Fitting a minibinder to a DUF6265 family protein

How can a small helical protein cover a surface that is partly oily and partly charged? This site, on a DUF6265 family protein from Longimicrobium sp., mixes aromatic rings with acidic and basic side chains across strands and loops. A binder must shield nonpolar patches while offering partners to any polar groups it takes away from water.

The target sequence is: MHRFSLLCLAVIAAATPSVAQAQQAERPLAQLAFMAGCWRADAGVNQSIEEQWTAADSDVMLAATRYLDKNTGRTRAWEFSRIVADSAGIALMPAPEGTPQGRFRLAPSPAGEARFEDPTHDFPKRIIYRRIDAGTLAVRVDGGEGSAQGAEFRMQSVACPASAGPQD

The 72-residue minibinder starts as: MLTLEERVEKLQEVVKKNPGGILYFLLSQIPPEKVDFDELLDFRDEQKEALKRGDPDAIQRVADFIQRVRSR

This is the structural model for those sequences.
């Protein structure tokens, strides 16, 4: 009479995939950290441009851009933008007045520069961010390499707005 | 190669879905050294509703504005 005593007392505490994934969180947008923060430029005598980027510490960066009248304080135009990293690469998707306009792929770029390109978009075909120095971010939009179309702003680093309280 | 008039005619396709595209269109047609955002935003605000409803007179006003800015 054969008796098998099957006693497996090995209790293995396995790490869950969600914990390991959180600890291994990749920073696929780290090369864009130079764009993060709050930025302001003058755009003529009576207009300013403000742009705020979230941190480059995850797979999404979000931005809000406002064109402000300096005399009245009113917003003349605005955009919401996002940069995402996925299996196809890094892309910028601006949404002027809330409507998406193009999907601009990050092209090979020097450190401190990000060249986002969508050759199928009418205008712009390129959106280029370049860190000039510690306090200055240049933003260029243009019609592609060699094009005379476009505009450029040199934005200065500013303090980000304080958190809105319940009284806001 | 599209003429200025043909490019302005295409503007109405853009603004029917997204009036925010008017500013980008103006930037595409004006040399960078002649861009004045006060002027561009004022002009956009004046024409926005006419462009959204497809008013053909607004096409001509946009073309005329671009030519005036270019000629300065």
């Amino acid at each position: 009479m054969h008796r098998f005593s099957l006693l497996c007392l090995a209790v293995i505490a396995a790490a869950t995939p969600s914990v390991a994934q959180a600890q291994q969180a990749e920073r696929p947008l780290a090369q864009l950290a130079f764009m993060a923060g709050c930025w302001r430029a003058d755009a003529g005598v009576n207009q300013s441009i403000e742009e705020q980027w979230t941190a480059a510490d995850s797979d999404v960066m979000l931005a809000a851009t406002r064109y402000l009248d300096k005399n009245t304080g009113r917003t003349r135009a605005w955009e919401f933008s996002r940069i995402v990293a996925d299996s196809a690469g890094i892309a910028l998707m601006p949404a002027p007045e809330g409507t998406p306009q193009g999907r601009f792929r990050l092209a090979p770029s020097p450190a401190g520069e990000a060249r986002f390109e969508d050759p199928t978009h009418d205008f712009p075909k390129r959106i280029i961010y370049r860190r000039i120095d510690a306090g200055t971010l240049a933003v260029r939009v243009d019609g592609g390499e060699g094009s005379a179309q476009g505009a450029e702003f040199r934005m200065q680093s500013v303090a980000c707005p304080a958190s809105a309280g319940p009284q806001d | 190669m599209l003429t200025l008039e043909e490019r302005v005619e295409k503007l109405q396709e853009v603004v029917k879905k997204n009036p925010g595209g008017i500013l980008y269109f103006l930037l595409s047609q004006i040399p960078p050294e002649k861009v004045d955002f006060d002027e561009l935003l004022d002009f956009r605000d004046e024409q926005k509703e006419a462009l959204k409803r497809g008013d053909p007179d607004a096409i001509q006003r946009v073309a005329d504005f671009i030519q005036r800015v270019r000629s300065r």

All structures and binding effects here are computed predictions, however plausible they look. Each mutant is compared with the parent sequence, the best design so far, and every swap is in the binder.

What happens with tryptophan in place of Phe37 and histidine in place of Asp38? Both sit in helix 3, where Phe37 packs on the target's Ala43, Tyr67 and Phe153, and Asp38 hydrogen-bonds to its Gln47 and the backbone of Val45 and Asn46. The mutant ranks far lower, with no reliable pose. Either extra bulk or lost hydrogen bonds could be responsible.

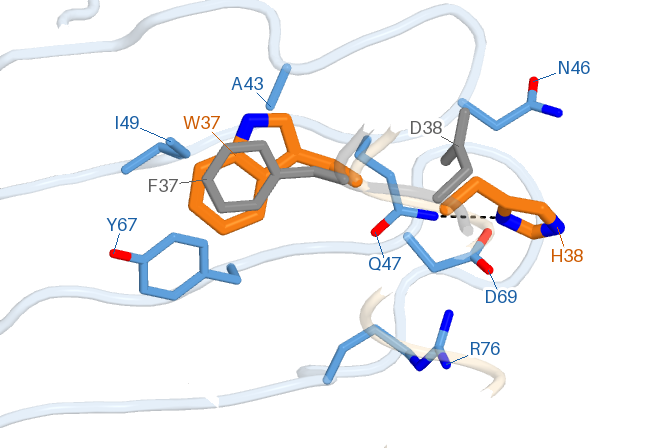
Trp37 and His38 near the target's Ala43, Asn46, Gln47 and Tyr67, with old side chains gray, new ones orange and target residues blue. Each close-up shows one of several predicted models, with close polar atoms joined by dashes; the description keeps to bonds found in a majority of the models.

Can valine serve in place of Asp38 alone, the partner of the target's Val45, Asn46 and Gln47? This mutant also ranks far lower and cannot be placed with confidence. Valine's side chain accepts no hydrogen bonds, so the loop's backbone probably goes unsatisfied.

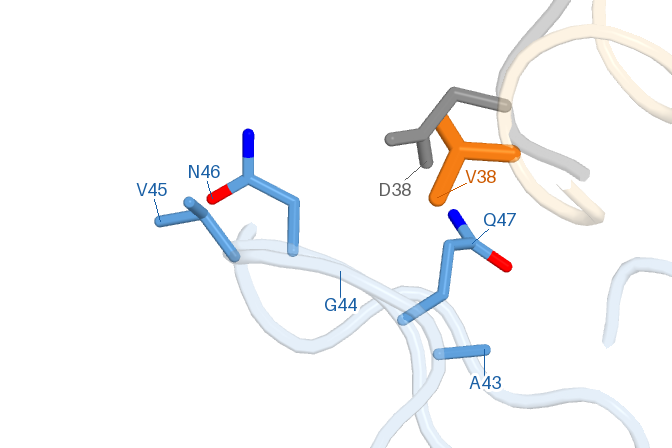
Valine in place of Asp38, beside target residues Ala43 through Gln47.

What about glutamate in place of Leu41? This helix 3 leucine packs on the target's Gln47 and Arg76, and its backbone hydrogen-bonds to that arginine. The swap ranks lower, and its pose is uncertain. Despite the nearby positive charge, a carboxylate may cost too much to bury here.

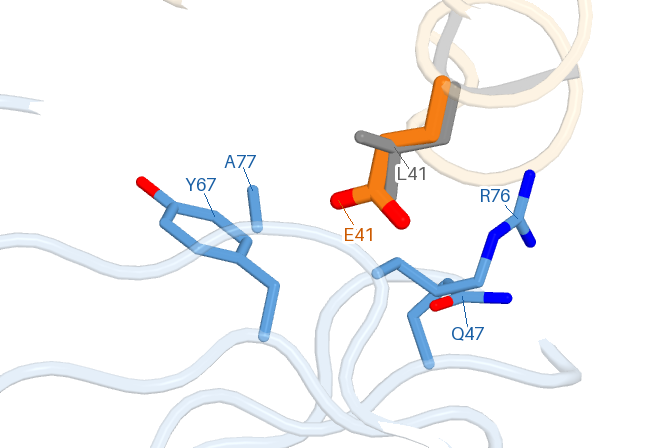
Glutamate in place of Leu41, laid onto the parent's pose near the target's Gln47, Tyr67 and Arg76.

How does proline fare in place of Phe37, the ring against the target's Ala43, Tyr67 and Phe153? It ranks lower, without a dependable pose. Proline probably leaves that patch uncovered and may also disturb the helix.

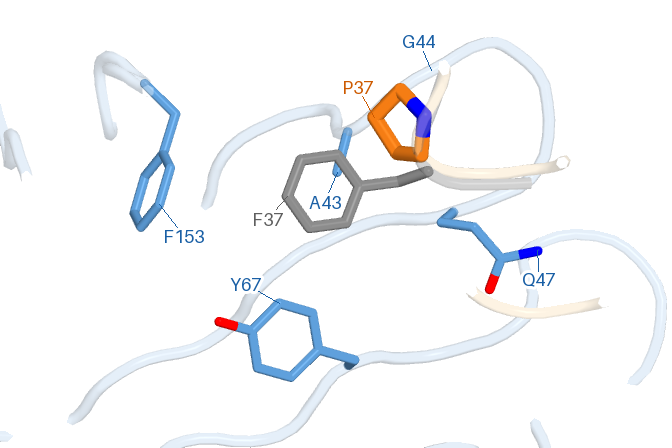
Proline in place of Phe37, with the target's Ala43, Tyr67 and Phe153.

Suppose tryptophan in place of Phe37 comes with asparagine in place of Asp38? The old pair touches the target's Tyr67 and Phe153 and the loop around Asn46. The mutant ranks far lower, and no trustworthy pose emerges. Asparagine keeps aspartate's shape without its charge, but its effect cannot be separated from tryptophan's.

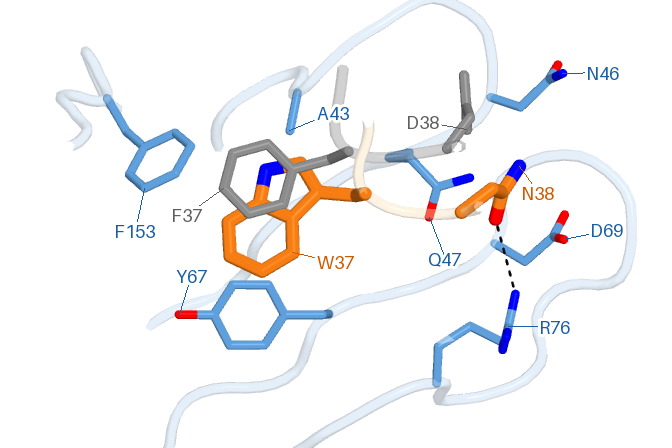
Trp37 and Asn38 near the target's Asn46, Gln47, Tyr67 and Phe153.

What follows from tyrosine in place of Arg44, a helix 3 residue that hydrogen-bonds to the backbone of the target's Arg76? The mutant ranks higher and becomes the parent sequence. Tyr44 packs on the target's Ala77, the binder's Lys10 gains a salt bridge to Asp122, and Asp38 settles against the target's Gly44 and Val45. Leu41 loses Arg76, and Asp38 loses its bond to Gln47. The benefit may therefore come from a small resettling of the whole interface.

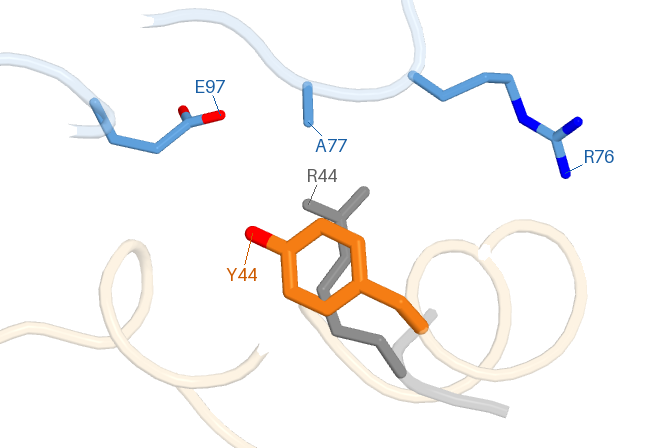
Tyrosine in place of Arg44, near the target's Arg76, Ala77 and Glu97.

Is there room for valine in place of Ser28 and glutamate in place of Pro32? Ser28, in helix 2, packs on the target's Phe123 and bonds through its backbone to Gln149, while Pro32, in the following loop, rests on Ala148. The pair ranks far lower and yields no convincing pose. Branched valine might crowd the helix, though either swap could be at fault.

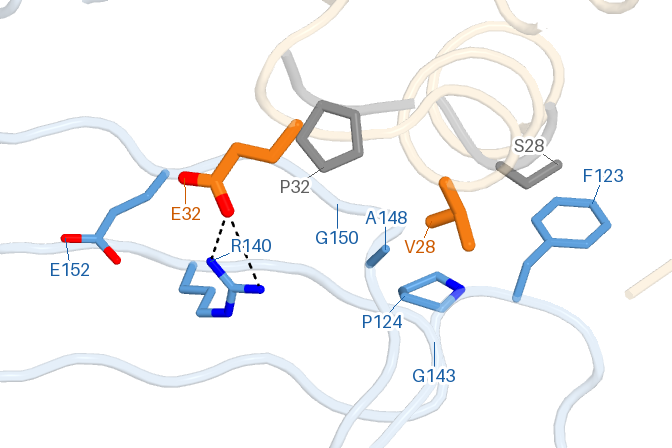
Val28 and Glu32 near the target's Phe123, Arg140 and Ala148.

And with tyrosine in place of Ser28 and valine in place of Pro32, at those same contacts with the target's Phe123, Gln149 and Ala148? Again the ranking is far lower and the pose unresolved. Both pairs enlarge residue 28 and remove the proline, so either change remains a possible cause.

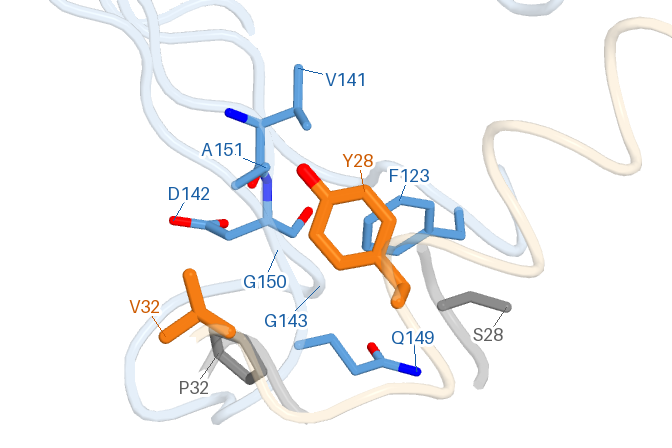
Tyr28 and Val32, laid onto the parent's pose near the target's Phe123 and Gln149.

What does arginine do in place of Gly20, which only grazes the target's Pro96 and Glu97 from helix 2? It ranks far lower, with no settled pose. A salt bridge to Glu97 looks possible on paper, but there may be no space for a long side chain, or the backbone may need glycine's flexibility.

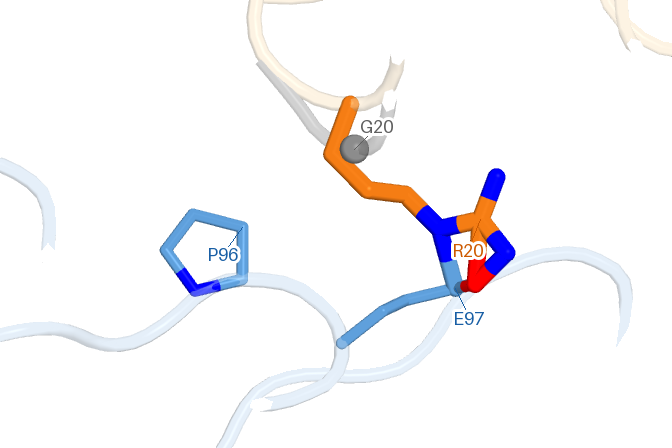
Arginine in place of Gly20, beside the target's Pro96 and Glu97.

How does histidine in place of Asp38 do by itself? The aspartate now lies against the target's Gly44, Val45 and Asn46, bonding to the backbone of the last two. The mutant ranks far lower and lacks a reliable pose. Since valine fares similarly, this loop seems to need a compact, charged hydrogen-bond acceptor.

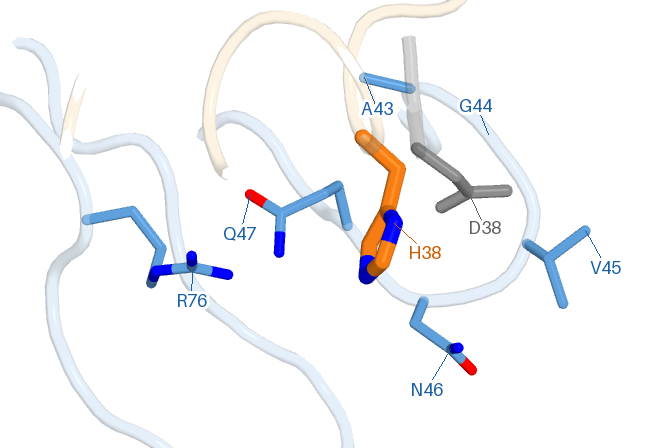
Histidine in place of Asp38, near the target's Gly44, Val45 and Asn46.

Could arginine stand in place of Leu27, which packs from helix 2 on the target's Phe123 and Ala151? The result ranks lower. Arg27 lies on the target's Phe153 instead, and although Asp38 regains Gln47, the binder's Tyr24 loses Phe123 and Pro124, and Ser28 loses its bond to Gln149. A long, charged side chain apparently unsettles this nonpolar cluster.

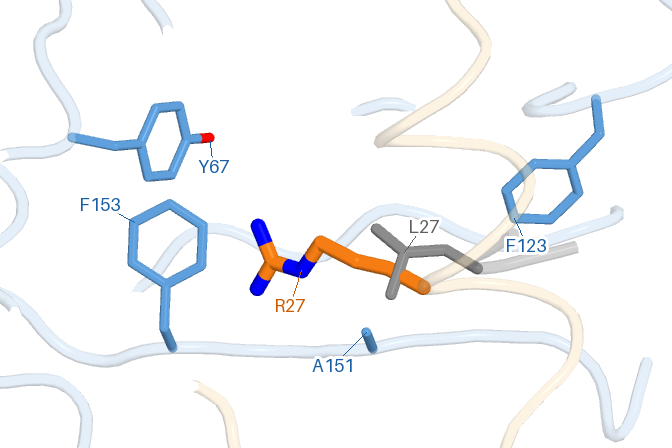
Arginine in place of Leu27, among the target's Phe123, Ala151 and Phe153.

What about methionine in place of Leu41, which now packs on the target's Gln47 and Tyr67? This mutant ranks higher and takes over as the parent sequence. Met41 keeps both contacts and also reaches Arg76. Nearby, Phe37 adds the target's Gln47 and Ile49, and Asp38 bonds to the backbone of Gln47. A flexible nonpolar chain probably fills the space better than leucine, without glutamate's burial cost.

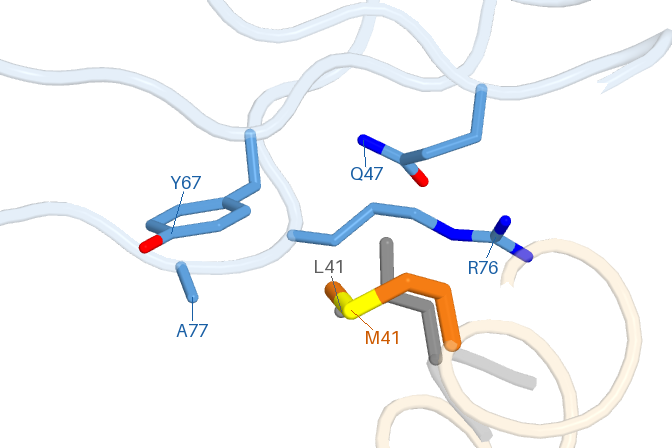
Methionine in place of Leu41, with the target's Gln47, Tyr67 and Arg76.

What comes of phenylalanine in place of both Leu23 and Tyr44? Leu23, in helix 2, packs on the target's Tyr67, while Tyr44 now only brushes Arg76, Ala77 and Glu97. Together the swaps rank far lower. Phe23 finds no lasting contact, and Phe44 merely skims Arg76. The binder's Lys48 gains a salt bridge to Glu97, but Met41 loses Tyr67, Phe37 loses Ile49 and Asp38 loses its bond to Gln47. Disrupted packing around Tyr67 is a likely cause, though neither swap is tested alone.

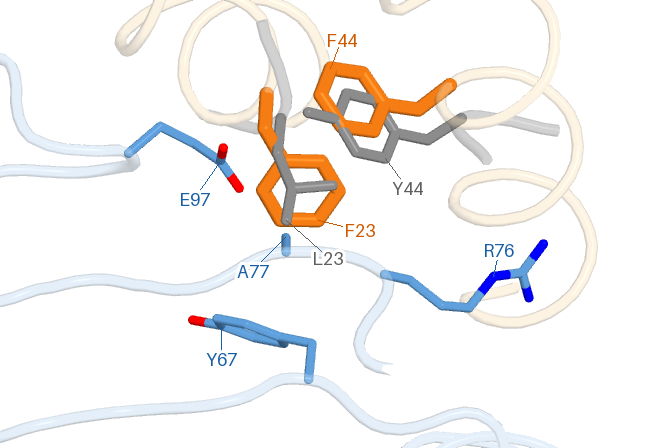
Phe23 and Phe44 near the target's Tyr67, Arg76 and Ala77.

How does the binder respond to isoleucine in place of Tyr24 and tryptophan in place of Lys48? Tyr24, in helix 2, hydrogen-bonds to the target's Glu79 and packs on Pro96, Phe123 and Pro124. Lys48, in helix 3, bonds to the backbone of the target's Arg76. The mutant ranks far lower, its placement uncertain. Losing tyrosine's ring and hydroxyl could explain this, but the tryptophan may contribute.

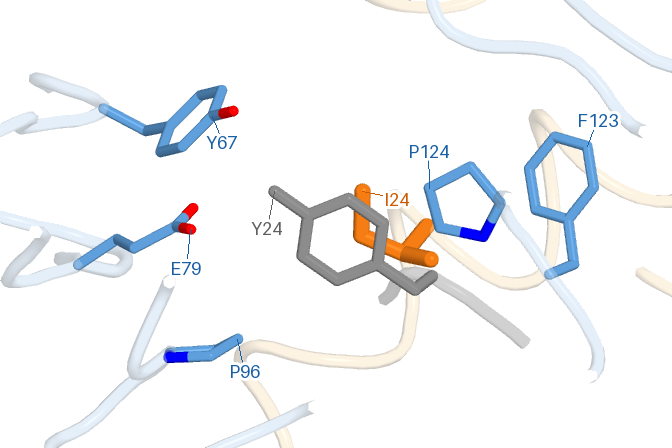
Isoleucine in place of Tyr24, near the target's Glu79, Pro96, Phe123 and Pro124.

What happens with methionine in place of Gly21 and glutamate in place of Pro32? Gly21, in helix 2, has no steady partner, and Pro32 rests on the target's Ala148. The mutant ranks far higher and is the new parent sequence. Met21 packs on the target's Pro96 and Gln101. Glu32 forms a salt bridge with Arg140, packs on Gly150 and makes a backbone-to-backbone hydrogen bond with Ala148, plausibly using the amide hydrogen that proline lacks. The binder's Asn18 also bonds to Gln101, and Leu27 packs on Ala151. Both swaps may help, and Glu32's presence here casts suspicion on Val28 in the earlier pair.

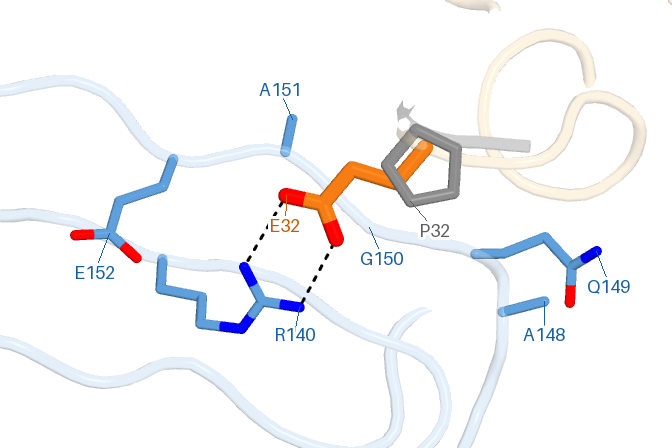
Glutamate in place of Pro32, with the target's Arg140, Ala148 and Gly150.

What is the effect of serine in place of Asp42, which forms a salt bridge from helix 3 to the target's Arg76? The mutant ranks about level, and the parent sequence stays. Ser42 hardly reaches the arginine. The bridge seems dispensable, perhaps because the binder's Asp45 also pairs with Arg76.

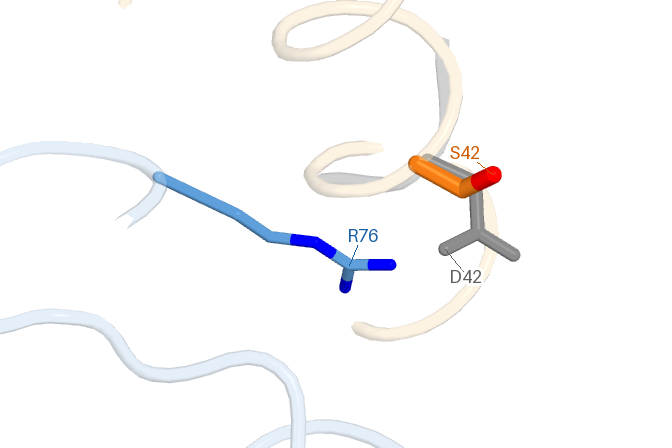
Serine in place of Asp42, beside the target's Arg76.

How about isoleucine in place of Leu27 with proline in place of Phe37? Leu27 touches the target's Phe123 and Ala151, and Phe37 now spans Ala43, Gln47, Ile49, Tyr67 and Phe153. This combination ranks far lower. Ile27 keeps leucine's partners and adds Gly150, but Pro37 holds nothing steadily. Met41 picks up Ala43 and Phe153, while Asp38 loses Val45 and Asn18 loses Gln101. Proline is the likelier culprit, since it also ranks lower alone.

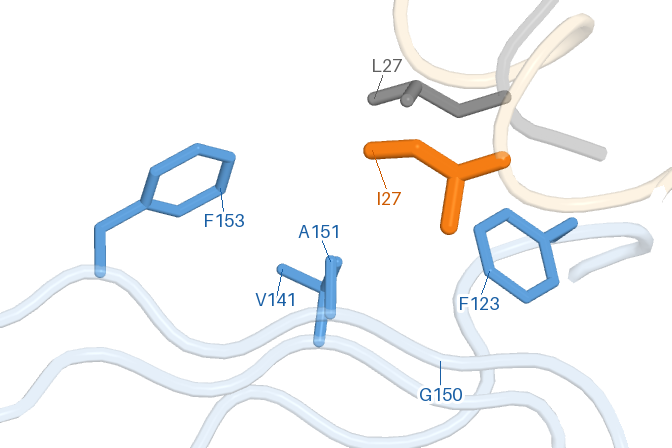
Isoleucine in place of Leu27, near the target's Phe123, Gly150 and Ala151.

What results from tryptophan in place of Ser28 and arginine in place of Ile30? Ser28 packs on the target's Phe123, and Ile30, in the loop, just brushes Gln149. The mutant ranks far lower. Trp28 spreads over the target's Phe123, Pro124, Val141 through Gly143, Gln149 and Gly150, while Arg30 finds no stable partner. Tyr24 gains a bond to Tyr67, but Asp38 loses its packing on Asn46 and its bond to Gln47. The added contacts do not explain the result, though the large ring may lever the binder out of position.

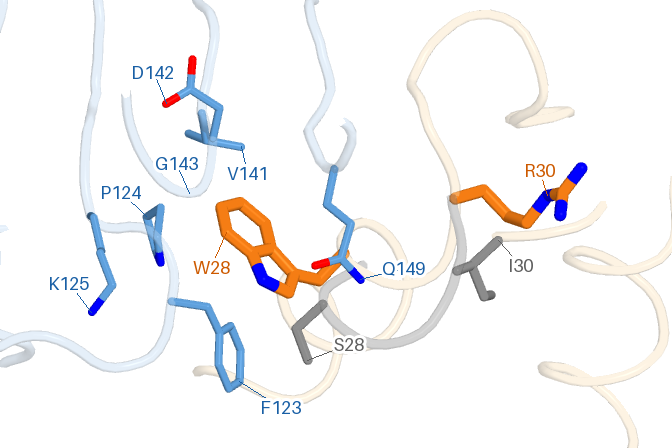
Trp28 and Arg30 near the target's Phe123, Pro124, Val141 and Gln149.

The best design carries Met21, Glu32, Met41 and Tyr44, and it ranks far higher than the start, with a confidently predicted interface. Its sequence is: MLTLEERVEKLQEVVKKNPGMILYFLLSQIPEEKVDFDELMDFYDEQKEALKRGDPDAIQRVADFIQRVRSR

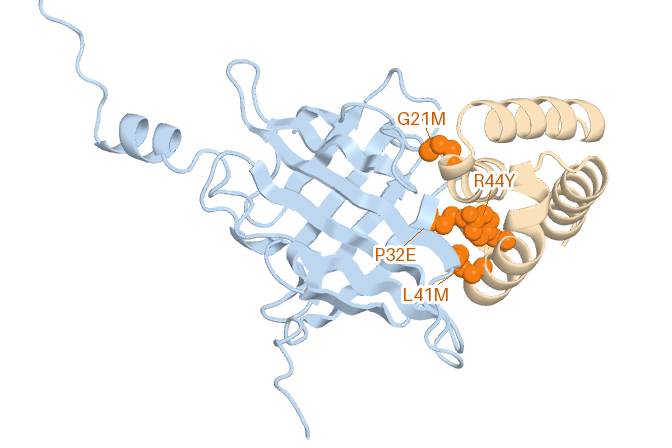
The whole final complex, with the target pale blue, the binder pale orange and the side chains that differ from the start as orange spheres.

What, then, does this target want? The predictions favor two nonpolar clusters edged by well-placed polar groups. On the binder's helix 3, Phe37 and a flexible Met41 cover the target's Gln47 and Tyr67, while Asp38 accepts hydrogen bonds from the neighboring backbone. On helix 2, Leu23 meets Tyr67, Tyr24 and Leu27 pack around Phe123, and Tyr24's hydroxyl can pair with Glu79. Methionine at 21 and glutamate at 32 are favored together, reaching the target's Pro96 and Arg140. Tyrosine is preferred to arginine at 44, although it keeps no steady contact in the final model, and the charge at 42 appears optional.

The predictions disfavor replacing the binder's Asp38, or putting proline at 37, arginine at 20 or 27, or glutamate at 41. Larger side chains at 23, 28 and 37 also look risky, although each is tested only alongside another swap.